Variants of a minibinder against an isocitrate lyase family protein

The target is an isocitrate lyase/phosphoenolpyruvate mutase family protein from Enterobacteriaceae.

Target sequence: LLGHEDALQETILRGQSYKAAGADGLFVPCLTSEKDISLIAEATDLPLNVMCMPDLPSFDRLKRAGVNRISMGNFVHSAMQSTLSDVMHAIRARQSFAGL

Starting minibinder: ESAAERRIRRYRRLAARAMGLDESQVTVFDFDDGSPPAPPAKVDPDEMYIDILLDPNGIYNPYYAYDANGNVDVVDPRQ

Backbone model:
Amino acid sequence: LLGHEDALQETILRGQSYKAAGADGLFVPCLTSEKDISLIAEATDLPLNVMCMPDLPSFDRLKRAGVNRISMGNFVHSAMQSTLSDVMHAIRARQSFAGL
Amino acid sequence: ESAAERRIRRYRRLAARAMGLDESQVTVFDFDDGSPPAPPAKVDPDEMYIDILLDPNGIYNPYYAYDANGNVDVVDPRQ
Repeated sequence: LLGHEDALQETILRGQSYKAAGADGLFVPCLTSEKDISLIAEATDLPLNVMCMPDLPSFDRLKRAGVNRISMGNFVHSAMQSTLSDVMHAIRARQSFAGL
Repeated sequence: ESAAERRIRRYRRLAARAMGLDESQVTVFDFDDGSPPAPPAKVDPDEMYIDILLDPNGIYNPYYAYDANGNVDVVDPRQ
């Protein structure tokens, strides 16, 4: 795999190529560093779309760094499935619907 | 409007209300057949947008990216 600086440079080069071809944004799903986000946004002159990762900066910091879209993937869907399971387990454990 | 479209509209409205966003700032995708999501609509660069994917079959690959034409381009940073 490329080292961190090489991966960052490759992302910038791809983003610059996309910008020249008329892209309206750049999706960088493995990016969580505020410093790297700012560097890529400035170097490509594209709004960034990032993946929702637990270690992302706050929304205000992301916006200031050049992020204007956050993709949540299937996280919300998975959280809904987990809630269904938790509700059914709780009913089973109580042997009652009282907690609905 | 189909049942799937109603579900998408309701999820979008709920998410937008919860986040304090306008509905135009939230996109909900129904990713049940492996088709890539539609490209994002043109957006106001001063606004924040959120994408939510419904993935009932568990087949979404988060390493997809979009090229200049909006086509999926697989990006795996571990290669």

All structures and binding outcomes described here come from computation, not measurement.

The first design carries D55S, which produces tighter predicted binding than the start. The binder's loop aspartate hydrogen-bonds to target N74 and rests against it, whereas serine only grazes target N74 and H77. The binder also shifts, bringing its V75 against target Y18 and giving up contacts that include a salt bridge from its D73 to target R14. The smaller, neutral residue may let the binder settle more favorably as a whole. This design becomes the current lead.

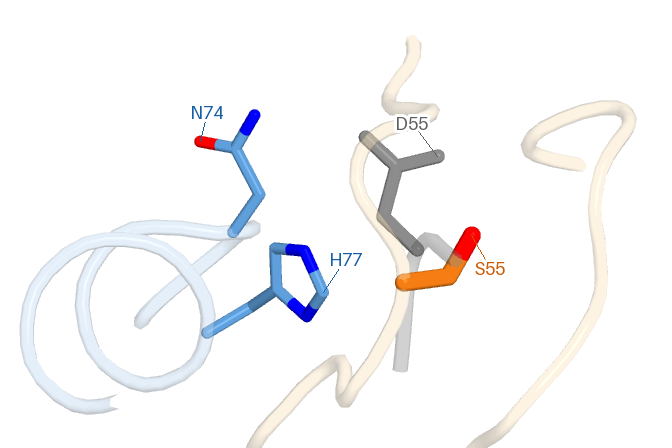
D55S beside target N74 and H77, with the old side chain in gray, the new one in orange and target residues in blue. These views use one predicted model apiece and draw its polar contacts as dashes; the text follows the consensus of the predictions, so the two can differ.

Added to the current lead, A65R is predicted to leave binding about as tight as before. The alanine, in the binder's third strand, lies against target Y18, while arginine finds no lasting partner. The pose shifts and binder D44 gains a backbone hydrogen bond to target N68, perhaps offsetting the loss. The edit is not kept.

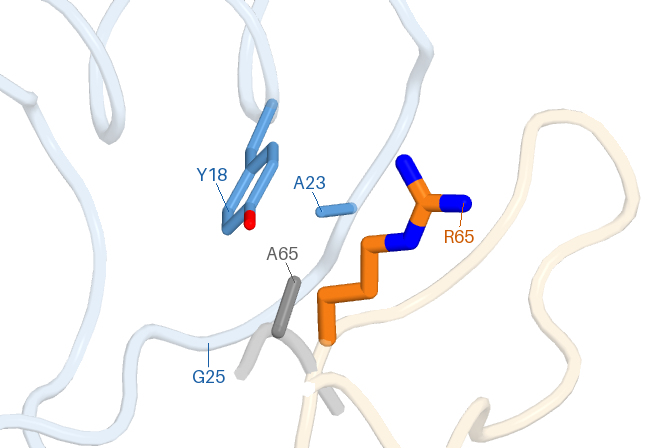
A65R with target Y18, A23 and G25.

Consider next L53N+P62G, which greatly helps predicted binding. In the binder's second strand, residue 53 keeps its main-chain hydrogen bond with target G73 but stops packing against it. Loop residue 62 only skims the target, as proline or as glycine. New backbone hydrogen bonds join binder A38, L54 and G58 to target R69, H77 and N74, respectively. Removing the rigid proline may help the intervening loop fit, but neither edit is tested alone, so the credit belongs to the pair. Both enter the current lead.

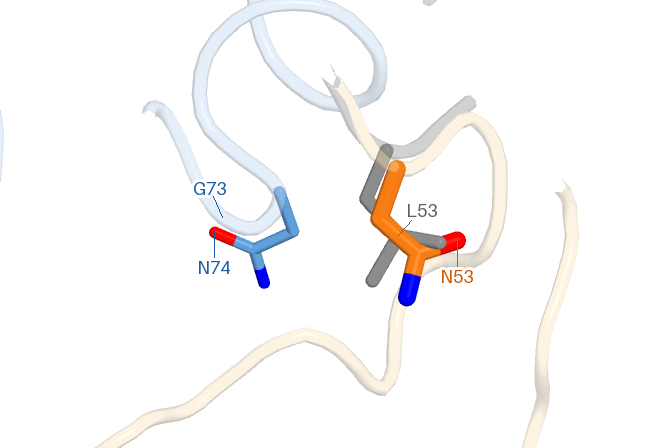
L53N with target G73 and N74.

With D73F, the modelled affinity is higher than that of the current lead. The aspartate, in the binder's fourth strand, has no stable contact at this stage. Phenylalanine lies against target Y18 and A23, whose ring and methyl group offer a plausible nonpolar seat for it. Elsewhere, binder I59 replaces Y60 against target M51 and also meets target G73 and N74. The edit is carried forward.

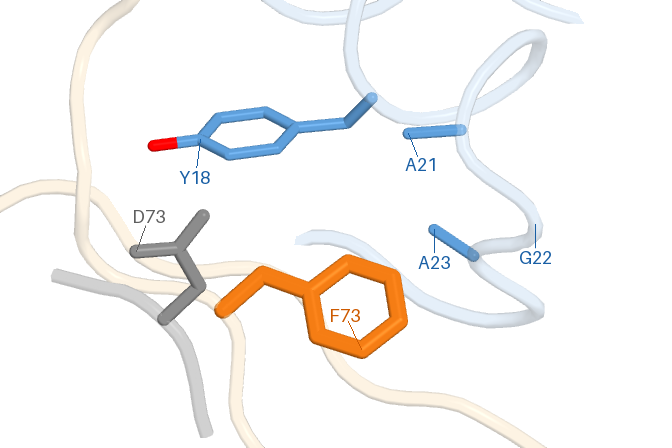
D73F with target Y18, A21, G22 and A23.

Once N53D is introduced, binding is expected to decrease relative to the current lead. The main-chain bond to target G73 survives, and aspartate even adds packing there. However, binder I59 leaves target M51 and G73, and binder Y64 loses its hydrogen bond to target R69. Asparagine and aspartate are nearly the same size, so the likely cost is a charge placed where it must shed some water. N53 stays.

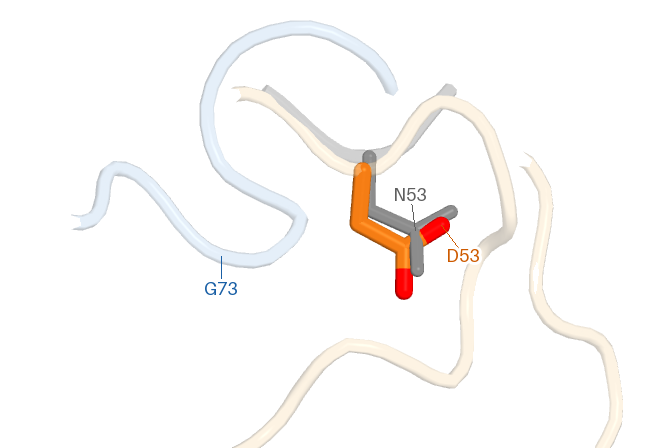
N53D beside target G73.

For D51V+D67H, the computed consequence is a large loss in complex formation. In the current lead, binder D51 forms a salt bridge with target R69, hydrogen-bonds to target S71 and pairs its backbone with target I70 and M72. Binder D67 merely brushes target G22 and D24. The variant cannot be placed reliably on the target, so its contacts are unknown. Valine cannot supply the polar side-chain interactions of D51, making it the likelier culprit, though the edits are not separated. Neither is kept.

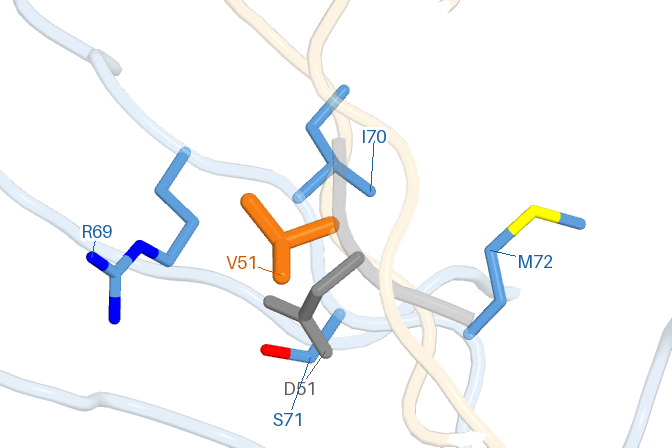
D51V with target R69, I70, S71 and M72.

What E47K+Y63Q produces is essentially unaltered predicted binding. Binder residue 47 stays at the fringe of target K63 and N68 despite its reversed charge. Binder Y63 hydrogen-bonds to target T11 and lies against T11, R14, V28 and P29. Glutamine bonds to the backbone of target T11 and meets T11, R14 and L26, so it appears to fill much the same role. The current lead is unchanged.

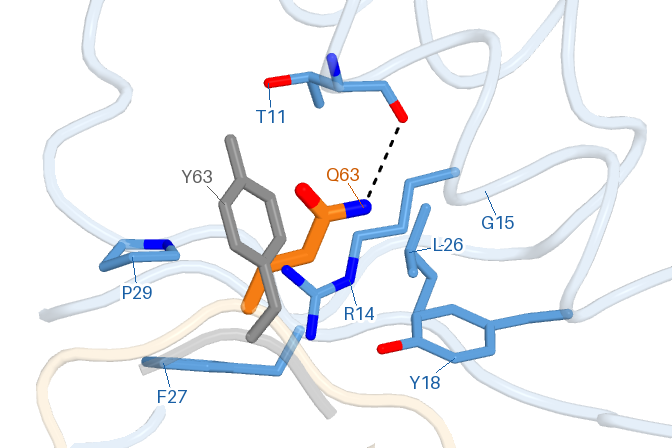
Y63Q among target residues including T11, R14, L26 and P29.

Taken alone, Y66G is predicted to make the design bind far less tightly than the current lead. The tyrosine, in the binder's third strand, pairs its backbone with target D24 and G25 and fits against target G25, L26 and N49. Glycine holds none of these contacts, the pose shifts, and binder P39 and I59 leave target R69 and M51, respectively. Glycine could make the same backbone bonds in principle, which suggests that tyrosine's bulk and preference for strands keep them in place. The edit is dropped.

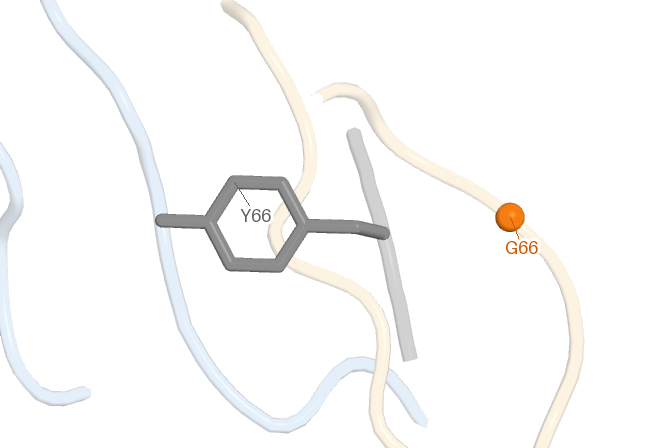
Y66G, with the old binder laid onto the new pose.

Turning to D76N, predicted binding hardly changes. The binder's loop aspartate forms a salt bridge with target R14 but also sits near the negative target E10. Asparagine keeps only a light touch on R14. Removing an attraction and a repulsion together may come out about even. D76 is retained.

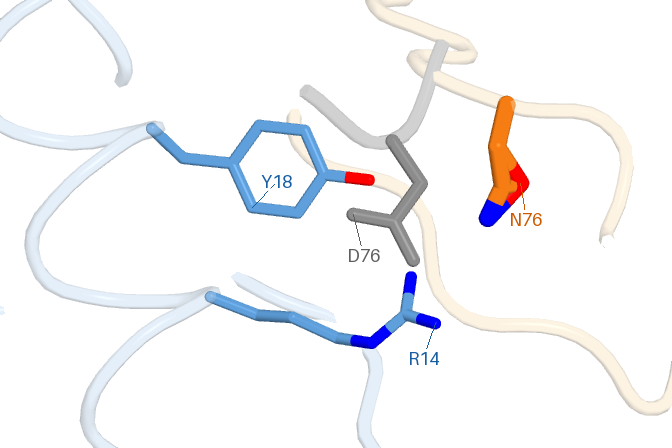
D76N with target R14 and Y18.

The modelled affinity of the S55Y design is lower than that of the current lead. Tyrosine, like serine, makes only glancing contact with target N74 and H77, so the contacts do not explain the decline. One possibility is that this binder loop accommodates a small residue more easily. Serine remains.

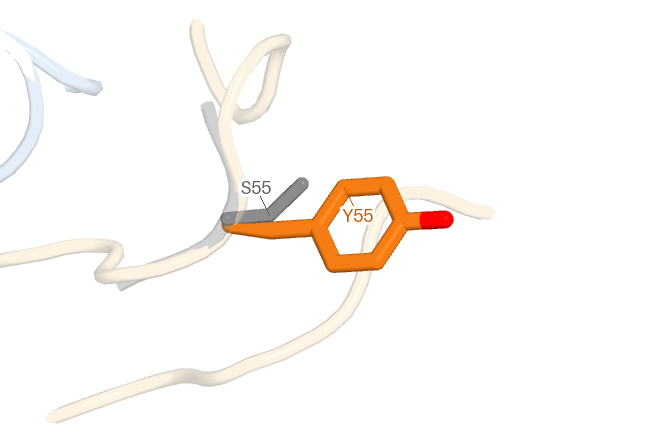
S55Y in close-up.

With S55T+G58H, binding is expected to fall far below that of the current lead. Threonine stays at the margin of target N74, but histidine loses the main-chain hydrogen bond that binder G58 makes with that residue. Binder N57 picks up a backbone bond to it instead, while binder P37 and Y64 lose their bonds to target R69. Glycine may permit a loop shape that histidine resists, although the branched threonine could also contribute. Both edits are set aside.

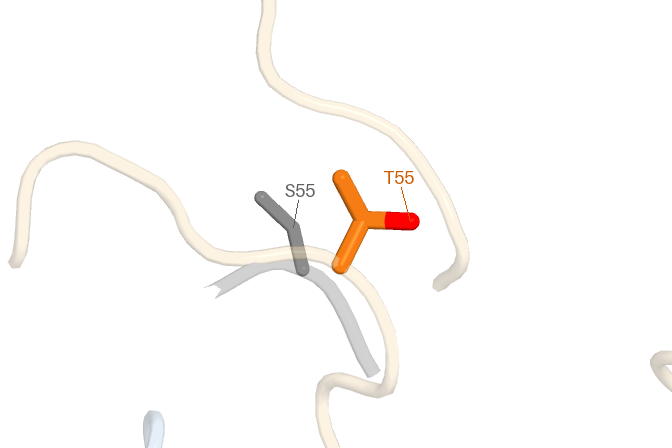
S55T in close-up.

The computed consequence of D30L is a large loss of binding. The binder's loop aspartate has no regular partner on the target. In a shifted pose, leucine meets target Y18 and A23 and pairs its backbone with target G25 and F27, sites that binder F73, Y66 and Y64 occupy in the current lead. Meanwhile binder M19 leaves target F59, and binder P37 and P39 leave target R69. The new contacts seem to belong to a competing, poorer arrangement, and the edit is not adopted.

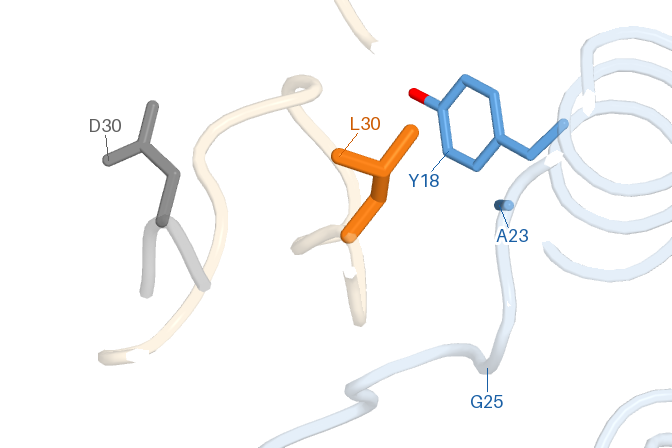
D30L with target Y18, A23 and G25, the old binder laid onto the new pose.

M48I produces much the same predicted binding as the current lead. The binder's methionine, just before the second strand, reaches target K63, V67, N68 and I70, while the shorter isoleucine reaches only K63 and I70. Binder I50 gains contact with target I70, perhaps making up some of the difference. Methionine is kept.

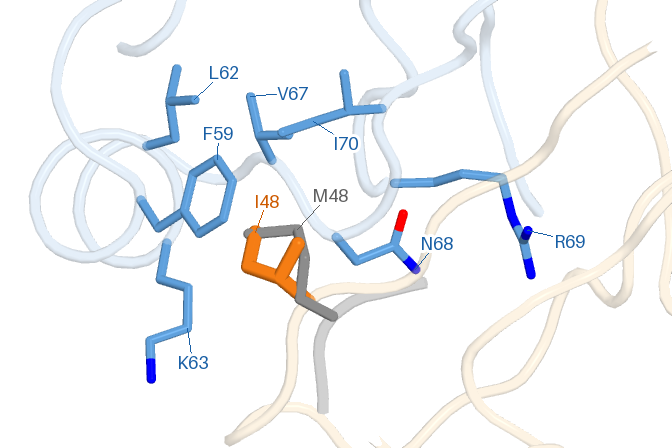
M48I among target residues including K63, V67, N68 and I70.

On its own, D46Q gives a design expected to bind about as tightly as the current lead. The binder's loop aspartate scarcely reaches target K63, and the glutamine variant makes a backbone hydrogen bond to it. A bond at the rim probably gains little over bonding to water. The edit is not carried forward.

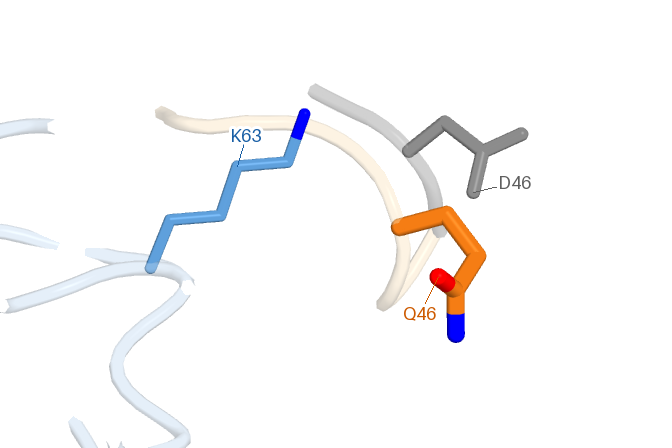
D46Q beside target K63.

Now take L54S, which severely hurts predicted binding. Both residues make a backbone hydrogen bond to target H77, so the local contacts offer no explanation. Farther away, binder Y64 loses its bond to target R69 and binder A68 stops packing against target D24. Leucine may support the binder's own loop structure, and it stays.

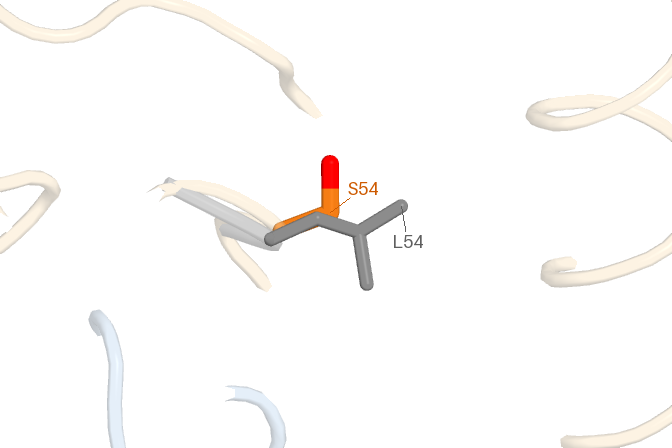
L54S in close-up.

For D76Q, the modelled affinity is far lower than that of the current lead. Glutamine gives up the salt bridge and only grazes target R14. Binder P37 and P39 also lose hold of target R69, and binder G58 loses its bond with target N74. Since asparagine removes the same charge without apparent harm, the longer side chain and these distant losses are likelier causes than the missing salt bridge alone. The edit is dropped.

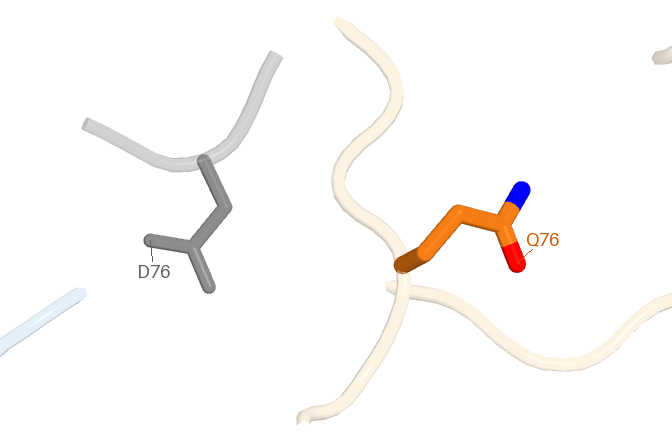
D76Q, with the old binder laid onto the new pose.

The best design overall is D55S+L53N+P62G+D73F. It is predicted to bind far better than the start, and its interface is modelled with confidence.

Final sequence: ESAAERRIRRYRRLAARAMGLDESQVTVFDFDDGSPPAPPAKVDPDEMYIDINLSPNGIYNGYYAYDANGNVFVVDPRQ

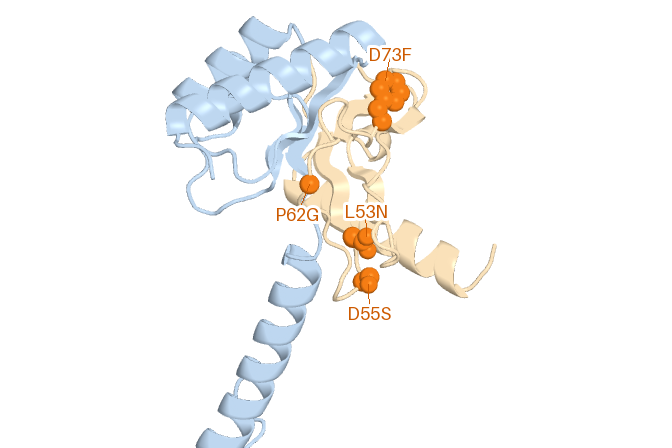
The whole final complex, with the target in pale blue, the binder in pale orange and side chains that differ from the start as orange spheres.

The predictions favor a binder that pairs its backbone with two stretches of this target. Binder Y49, D51 and N53 run along target N68 to G73, with the aspartate's side chain engaging target R69 and S71. Binder Y64 and Y66 run along target D24 to F27 and add aromatic packing. Nonpolar side chains flank these pairings: phenylalanine at binder position 73 against target Y18 and A23, binder I59 against target M51, and methionine or isoleucine at binder position 48 against target I70.

Between the two binder strands, the favored combination is a neutral asparagine at 53, leucine at 54, a small serine at 55 and glycines at 58 and 62, though the glycines are judged only through paired edits. Binder positions 46, 47, 63 and 65 tolerate the replacements tried, and 76 accepts a short aspartate or asparagine. The predictions argue against a negative charge at 53, a bulky ring at 55, serine at 54, glycine at 66 and glutamine at 76, and probably against losing the carboxylate at 51. They also disfavor leucine at 30, where a new nonpolar side chain outside the interface appears to draw the binder into a poorer pose.